# Minibinder design against a bacterial DUF2442 domain-containing protein

Target sequence: MKRPRLAAVEPLPNYQLKMTFINGCIMTVDKGEAIFAKPGLAPLRDPAAFAKVRLTNSIGWTIEWADFDIQIGADTLWLEALLQTSTDENTRTFIAWRLRNGLSLADAARALDMTTRTMSAYGTGARPVPYHIALACKGWEVENR

Starting binder, 63 residues: ELPFYKDFLSEKHFKKLKELASSNPEAKKLVKILETSKDSEIRYDARRELRRIFRDFFDKYIG

Backbone model:
């Protein structure tokens, strides 16, 4: 099962990134909150530094800021962008749950006793997340404290 | 020839991650995958799982 991979990335003003995924999907993500909250991203607060983003290579698994040894996964960027644009509360709950807990596609499927195909459809935005899945995400966190 | 992890991790970060993983059996298996698997999707999944285990390291140094 394929994960989100990038074909291109462009810096935009105000700590935003324009991303083109290998399936042709174009999304914008706002990295400002992360840059000011995460110590590892502090060098990117300088707009000139932020502008030096590039794909790590043509495979497209990560973007990088090579001068600062920062590498961010395309799947993380996809989930962040989807969270920032999604109006469906169940989808927001599911995506935030994956991001907060660092769950791979396989981890999420195992956590909820579901197939990776189903988790992929939710994590790529192909299908809205049902309410019972959002509840299961919250229940998982209670049981795995 | 070339280390497979370089598709998405610097050598500096990989060495530190390997050091952190030395006391965690699950993490050691994932590091082995980064070193040996020819499938970039399998290697990236291992990186994602290592991010889950060592969340503070990734947040502090990698992103």
């Amino acid at each position: 099962m394929k994960r989100p991979r990038l074909a291109a990335v462009e810096p935009l003003p105000n700590y935003q990134l324009k991303m083109t995924f290998i399936n042709g999907c174009i999304m914008t993500v706002d990295k400002g909150e992360a840059i000011f909250a995460k110590p590892g991203l502090a060098p990117l607060r300088d707009p000139a530094a932020f502008a030096k983003v590039r794909l790590t290579n043509s495979i497209g698994w990560t973007i990088e800021w090579a001068d600062f040894d920062i590498q961010i996964g395309a799947d993380t960027l996809w989930l962040e962008a989807l969270l920032q644009t999604s109006t469906d509360e169940n989808t927001r709950t599911f995506i935030a749950w994956r991001l907060r807990n660092g769950l791979s596609l396989a981890d999420a499927a195992r956590a909820l006793d579901m197939t990776t195909r189903t988790m992929s459809a939710y994590g790529t935005g192909a299908r809205p997340v049902p309410y019972h899945i959002a509840l299961a995400c919250k229940g998982w966190e209670v049981e795995n404290r | 020839e070339l280390p497979f992890y370089k598709d998405f991790l610097s050598e500096k970060h990989f060495k530190k991650l390997k050091e952190l993983a030395s006391s965690n059996p699950e993490a050691k298996k994932l590091v082995k995958i980064l070193e040996t698997s020819k499938d970039s999707e399998i290697r990236y999944d291992a990186r994602r799982e290592l991010r889950r285990i060592f969340r503070d390291f990734f947040d502090k140094y990698i992103g």

The site on this DUF2442 domain-containing protein included strand residues Thr62, Asp69 and Gln71 to Gly73, loop residues Arg3, Lys38, Trp61 and Gly102 to Ser104, and helical residues Asp75, Arg100 and Asp107. The starting binder met it with its fourth helix, residues around its first two helices, and its C-terminal end. All structures and binding effects described here came from computational prediction, not from experiment. Each trial was compared with the baseline, the best design up to that point.

## Trial 1: p.Ser40Phe

The change p.Ser40Phe ranked worse. In the binder's fourth helix, Ser40 had both touched and hydrogen-bonded to target Trp61. Phenylalanine kept the packing but had no hydroxyl for the bond, and its bulk may have displaced binder residue 41, which lost contact with the same tryptophan.

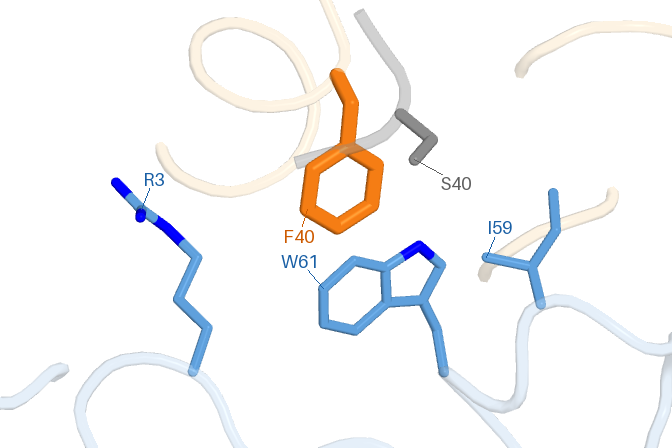
The p.Ser40Phe change beside target Arg3, Ile59 and Trp61, with the old side chain gray, the new one orange and target residues blue. Only one of the repeated predictions is pictured each time, with dashes for its possible hydrogen bonds; the text counts only contacts that most of the models share.

## Trial 2: p.Glu41Asp

Predicted affinity increased with p.Glu41Asp, which became the baseline. Glu41, in the binder's fourth helix, had only rested against target Trp61. Aspartate kept that contact, packed against target Arg3 and formed a salt bridge with it. This charge pairing plausibly outweighed the loss of the hydrogen bond from binder Ser40.

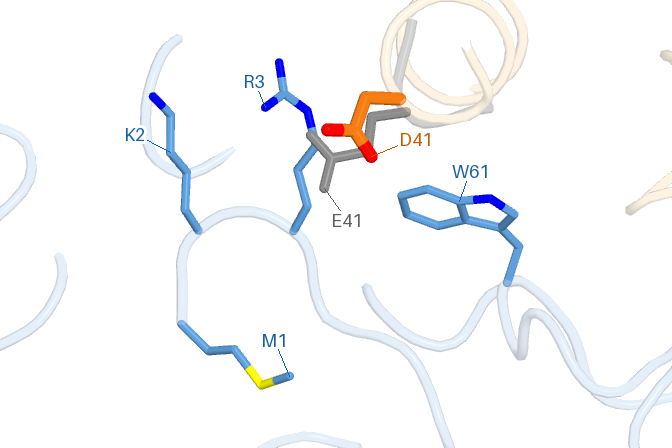
The p.Glu41Asp change with target Met1, Lys2, Arg3 and Trp61.

## Trial 3: p.Asp41Glu and p.Gly63Asp

Together, p.Asp41Glu and p.Gly63Asp left the ranking about the same and were not kept. This time the binder's glutamate also bridged to target Arg3. At the C-terminus, where glycine had hardly engaged, Asp63 formed salt bridges with target Lys31 and Lys38 and a backbone hydrogen bond with Gln71. However, it lay near target Glu80, and binder His13 lost its bonds to target Asp69, so gains and costs may have cancelled.

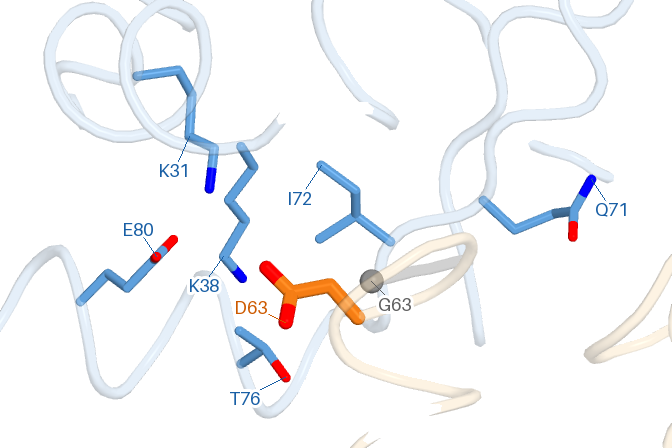
The p.Gly63Asp change among target Lys31, Lys38, Gln71, Ile72, Thr76 and Glu80.

## Trial 4: p.Tyr44Leu and p.Ile62Met

The design with p.Tyr44Leu and p.Ile62Met was predicted to bind far worse. Tyr44, in the binder's fourth helix, had packed against target Trp61 and Asp75 and hydrogen-bonded to the latter. Leucine touched Arg3 and Trp61 but lost Asp75. Near the binder's end, Met62 only grazed target Gln71, where isoleucine had packed. Losing the tyrosine seemed the likelier cause, although the changes were not separated.

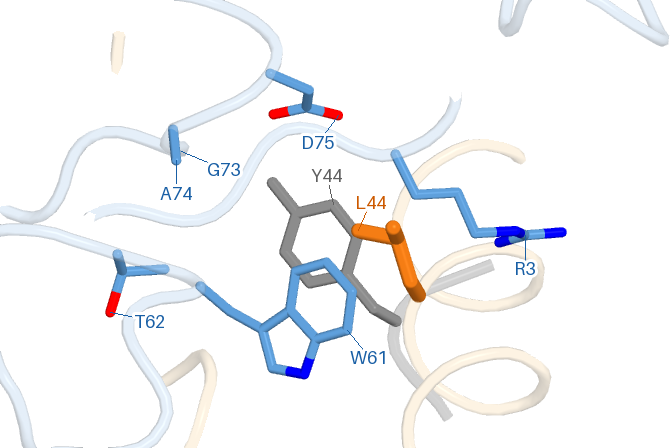
The p.Tyr44Leu change with target Arg3, Trp61, Thr62, Gly73, Ala74 and Asp75.

## Trial 5: p.Asp7Glu and p.His13Met

Combining p.Asp7Glu with p.His13Met was computed to be strongly unfavorable. In the binder's first helix, Glu7 traded contact with target Ile59 for packing on Trp61 and a backbone hydrogen bond to Thr62. In its second helix, His13 had hydrogen-bonded to target Asp69 and Gln71, whereas methionine merely lay against Asp69. Those missing polar contacts offered a plausible explanation, without excluding a cost from Glu7.

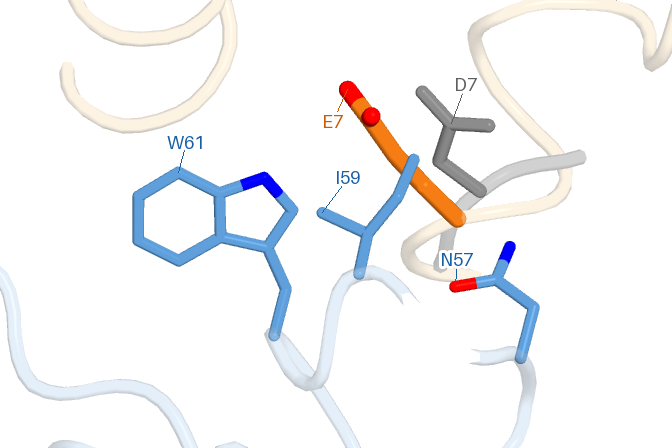
The p.Asp7Glu change near target Asn57, Ile59 and Trp61.

## Trial 6: p.Asp41Arg

The single change p.Asp41Arg ranked far worse, and the model could no longer place the binder reliably. Binder Asp41 had paired with target Arg3. A long, positive side chain there would be expected to repel the former partner.

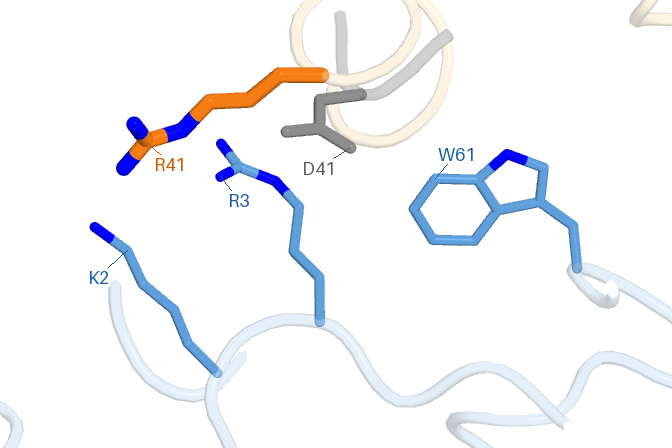
The p.Asp41Arg variant laid onto the baseline's pose, with target Lys2, Arg3 and Trp61.

## Trial 7: p.Asp45Trp

Predicted affinity decreased sharply with p.Asp45Trp. One helical turn beyond position 41, binder Asp45 had also formed a salt bridge with target Arg3. Tryptophan found no lasting partner, and binder Asp41 slipped off target Trp61. A large neutral ring appeared to be a poor substitute for a carboxylate here.

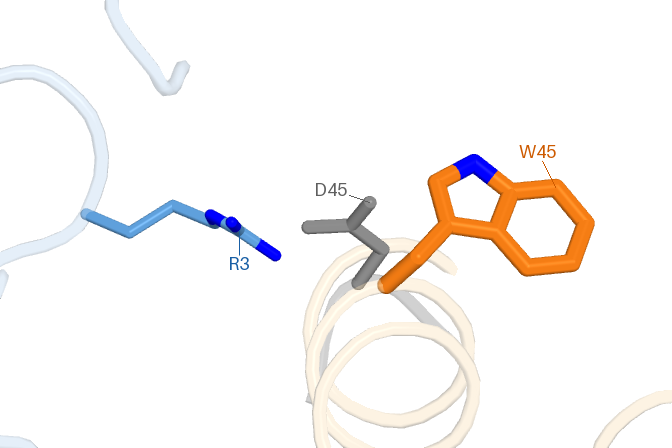
The p.Asp45Trp change beside target Arg3.

## Trial 8: p.Arg47Gln

With p.Arg47Gln, predicted binding was essentially unchanged, and the baseline stayed. Arg47, in the binder's fourth helix, had only brushed target Thr62, Gln71 and Gly73, and glutamine was similarly marginal beside Asp75. The position apparently contributed little in this design.

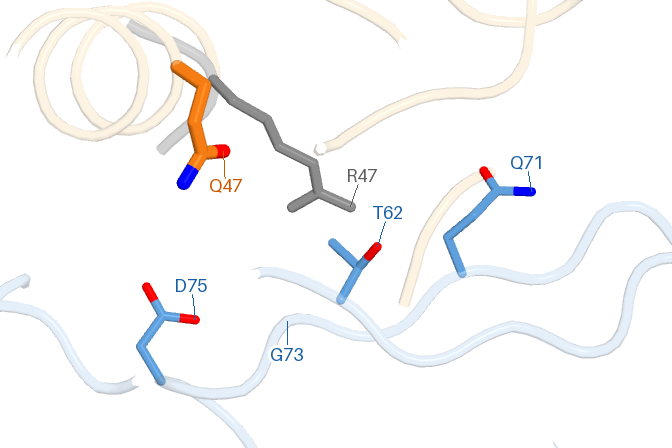
The p.Arg47Gln change with target Thr62, Gln71, Gly73 and Asp75.

## Trial 9: p.Leu2Pro and p.Asp41Glu

The pair p.Leu2Pro and p.Asp41Glu ranked level with the baseline and was not adopted. Neither residue at position 2, in the binder's N-terminal loop, held onto the target. Glu41 preserved the contacts with target Arg3 and Trp61. As in trial 3, this suggested that charge mattered more than length, and that aspartate's earlier advantage was not a firm rule.

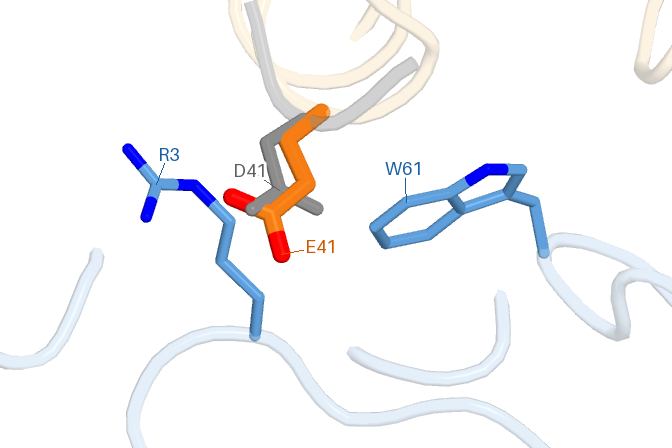
The p.Asp41Glu change with target Arg3 and Trp61.

## Trial 10: p.Lys6His and p.Asp7Gln

Introducing p.Lys6His and p.Asp7Gln gave a design predicted to bind worse. Both first-helix positions behaved much as before, with residue 6 skimming target Thr56 and Asn57 and residue 7 lying against Ile59. Elsewhere, binder Arg55 lost its hydrogen bond to the backbone of target Arg100. The local contacts did not explain the decline.

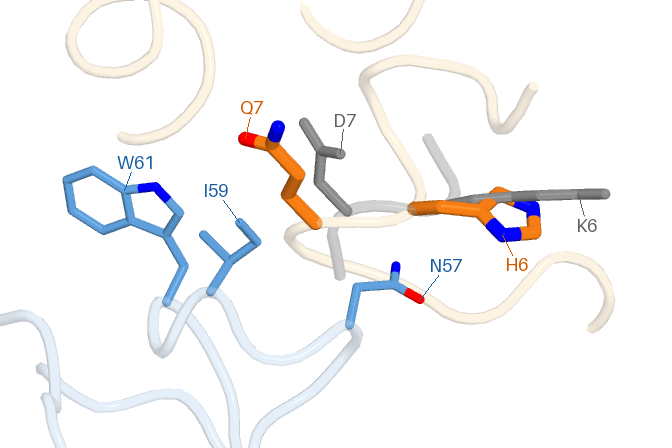
The p.Lys6His and p.Asp7Gln changes near target Asn57, Ile59 and Trp61.

## Trial 11: p.His13Asp

On its own, p.His13Asp was computed to be highly unfavorable. The binder's hydrogen bonds from His13 to target Asp69 and Gln71 vanished, and aspartate made no stable contact. Binder Ser10 also let go of Asp69. Charge repulsion probably added to the loss of histidine's hydrogen bonding, which methionine had likewise failed to supply.

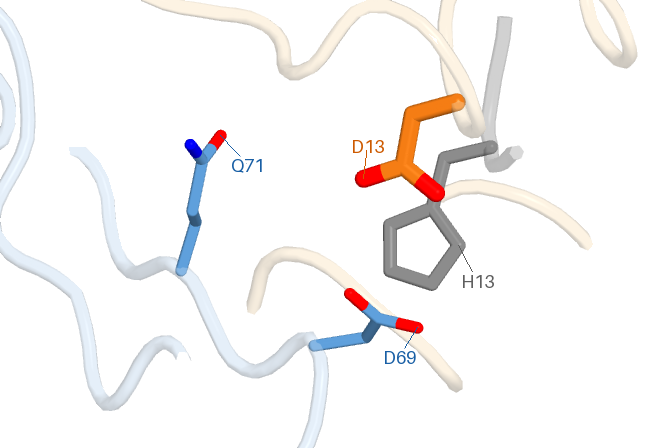
The p.His13Asp change with target Asp69 and Gln71.

## Trial 12: p.Tyr61Ser

The change p.Tyr61Ser ranked worse. Tyr61, in the binder's fifth helix, had made only glancing contact with target Asp69, Ile70 and Gln71, and serine retained a trace of the first. Binder His13 lost its bond to the Asp69 backbone. The ring may have supported the binder's own structure, but its direct contacts explained little.

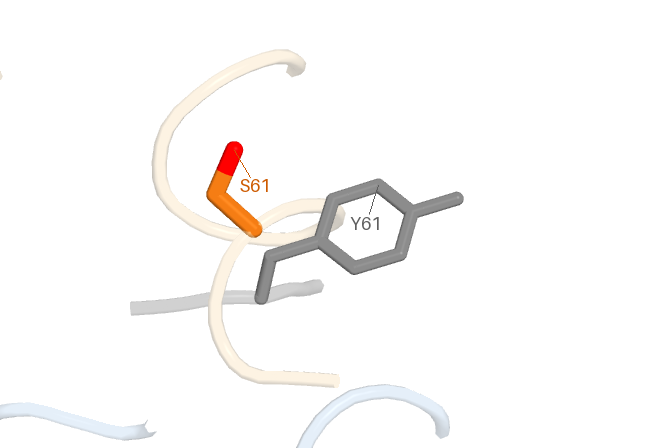
The p.Tyr61Ser change, with no target residue close enough to be drawn.

## Trial 13: p.Arg48Lys and p.Gly63Phe

The design carrying p.Arg48Lys and p.Gly63Phe was predicted to bind better and became the baseline. In the binder's fourth helix, Lys48 kept arginine's packing against target Gly102 and Ser104, adding a salt bridge with Asp75 and a hydrogen bond to the Gly102 backbone.

At the C-terminus, Phe63 settled against target Lys38, Gly40, Leu41 and Ile72, a largely nonpolar surface that glycine had left uncovered. It also made backbone hydrogen bonds with target Gln71 and Thr76. Either change could have driven the gain, which came despite binder His13 losing its bonds to target Asp69.

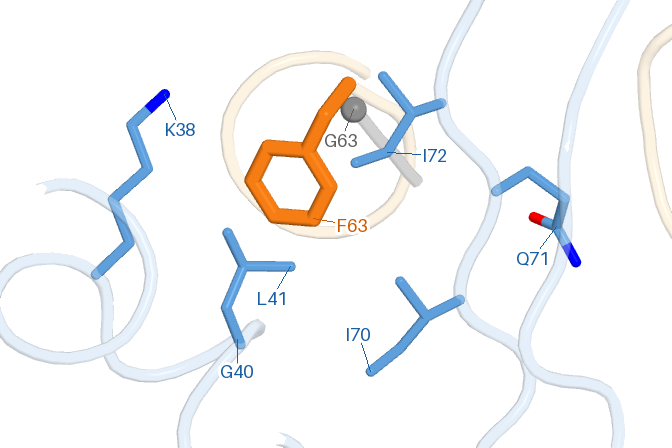
The p.Gly63Phe change among target Lys38, Gly40, Leu41, Ile70, Gln71 and Ile72.

## Trial 14: p.Phe8Leu and p.Tyr44Pro

Predicted affinity decreased steeply with p.Phe8Leu and p.Tyr44Pro, and no dependable binding arrangement emerged. Binder Phe8 had leaned on target Trp61 from the first helix, while Tyr44 had spanned target Arg3, Trp61, Asp75 and Ser104. Both aromatic rings were removed, and proline may also have distorted the fourth helix.

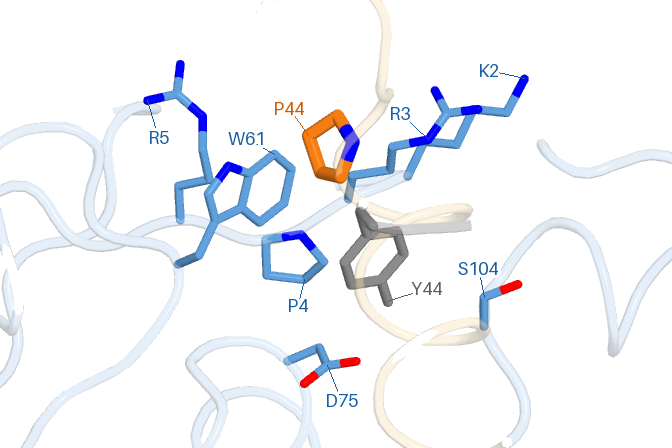
The p.Tyr44Pro variant laid onto the baseline's pose, with target Lys2, Arg3, Pro4, Arg5, Trp61, Asp75 and Ser104.

## Trial 15: p.Asp7Leu and p.Tyr44Met

Pairing p.Asp7Leu with p.Tyr44Met ranked far worse and left the binder's placement uncertain. In this baseline, binder Asp7 had hydrogen-bonded to target Asn57, which a leucine side chain could not do. Methionine suits helices but lacked tyrosine's ring and the hydroxyl for target Asp75. Either loss could have contributed.

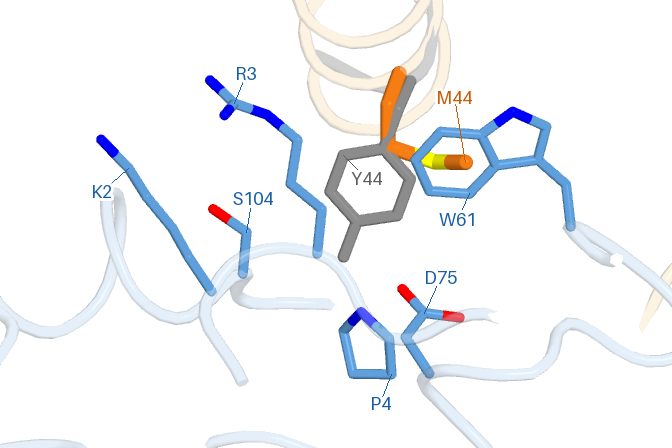
The p.Tyr44Met variant laid onto the baseline's pose, with target Lys2, Arg3, Pro4, Trp61, Asp75 and Ser104.

## Trial 16: p.Leu9Met and p.Arg51Glu

The combination of p.Leu9Met and p.Arg51Glu was computed to be favorable and was carried forward. In a binder loop, Met9 just reached target Gln71, where leucine had had no consistent contact. In the fourth helix, Glu51 touched target Gly102 more lightly than arginine had. These contacts did not account for the improvement, though glutamate may have eased repulsion among the binder's nearby positive side chains.

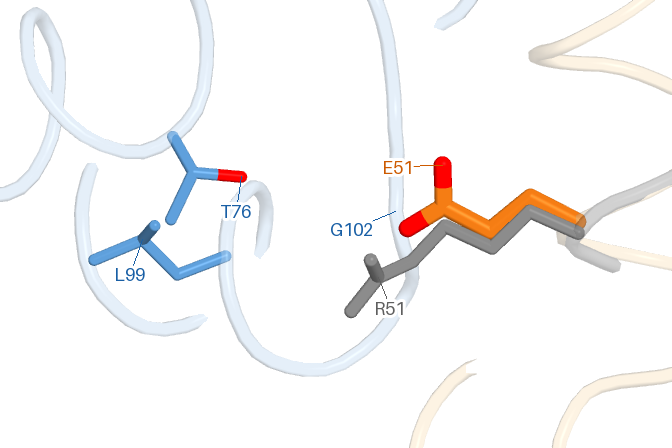
The p.Arg51Glu change with target Thr76, Leu99 and Gly102.

## Trial 17: p.Tyr44Val and p.Glu51Arg

With p.Tyr44Val and p.Glu51Arg, the design was predicted to bind much worse. Binder Val44 still touched target Arg3 and Trp61 but no longer reached Asp75 or Ser104. The restored Arg51 formed a salt bridge with target Asp75 and a hydrogen bond with Thr76, while binder Arg52 lost its bridge to target Asp107. The pattern across trials pointed to the missing tyrosine, although the reversal at position 51 may have contributed.

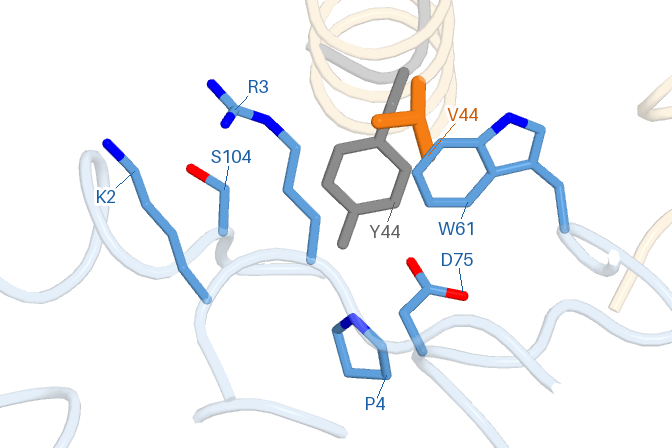
The p.Tyr44Val change with target Lys2, Arg3, Pro4, Trp61, Asp75 and Ser104.

## Trial 18: p.Asp7Glu and p.Ile62Pro

Making p.Asp7Glu and p.Ile62Pro together greatly decreased predicted affinity. Binder Glu7 kept its contacts with target Trp61 and Thr62 but lost the hydrogen bond to Asn57. Pro62 packed against target Leu41, while neighboring binder Phe63 came away from target Lys38, Gly40 and Leu41. Proline's constrained backbone may have redirected the tail, though a cost from Glu7 remained possible.

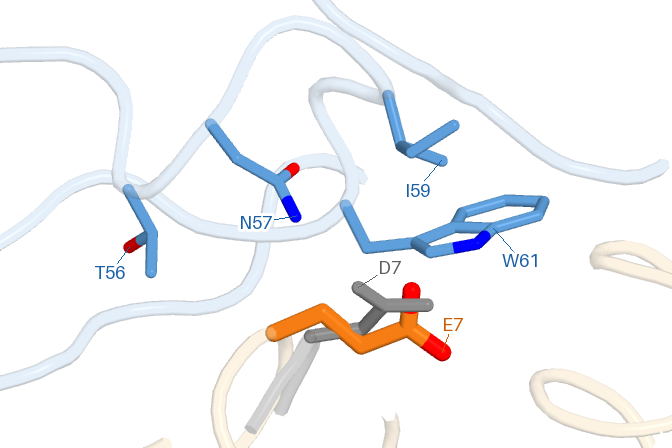
The p.Asp7Glu change near target Thr56, Asn57, Ile59 and Trp61.

## The final design

The best design came from trial 16 and carried p.Leu9Met, p.Glu41Asp, p.Arg48Lys, p.Arg51Glu and p.Gly63Phe. It ranked far better than the start, and its interface was predicted with confidence.

Final binder sequence: ELPFYKDFMSEKHFKKLKELASSNPEAKKLVKILETSKDSDIRYDARKELERIFRDFFDKYIF

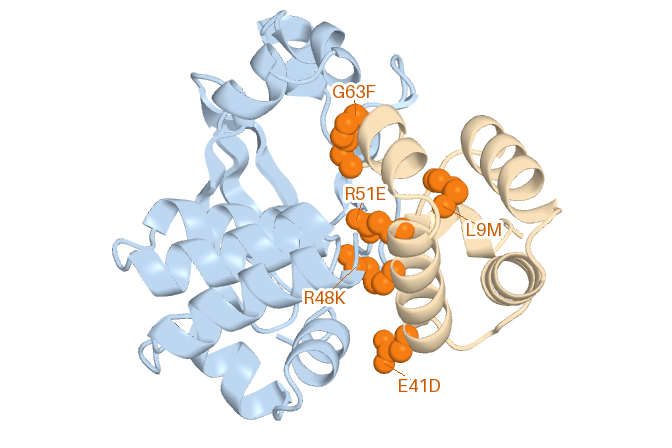
The whole final complex, with the target pale blue, the binder pale orange and side chains that differ from the start as orange spheres.

## What the predictions favored

The predictions favored acidic side chains at binder positions 41 and 45, facing target Arg3, and tyrosine at 44, packing against target Trp61 and hydrogen-bonding to Asp75. Every design lacking that tyrosine ranked far worse, although each carried a second change. Binder Asp7, Phe8 and a small Ser40 completed the contacts around target Trp61, while Ser10 and His13 supplied hydrogen bonds to target Asp69 and Gln71.

Binder Lys48 against target Asp75 and Gly102 was favored jointly with an aromatic Phe63 beside target Leu41 and Ile72. Met9 and Glu51 were also favored only as a pair, for unclear reasons. Binder positions 2 and 47 tolerated the changes tried.

The predictions argued against a positive charge at binder position 41, a bulky ring at 40 or 45, an acid at 13 and serine at 61. With less certainty, because the changes came in pairs, they also discouraged replacing Asp7, putting a nonaromatic residue at 44, or placing proline at 62.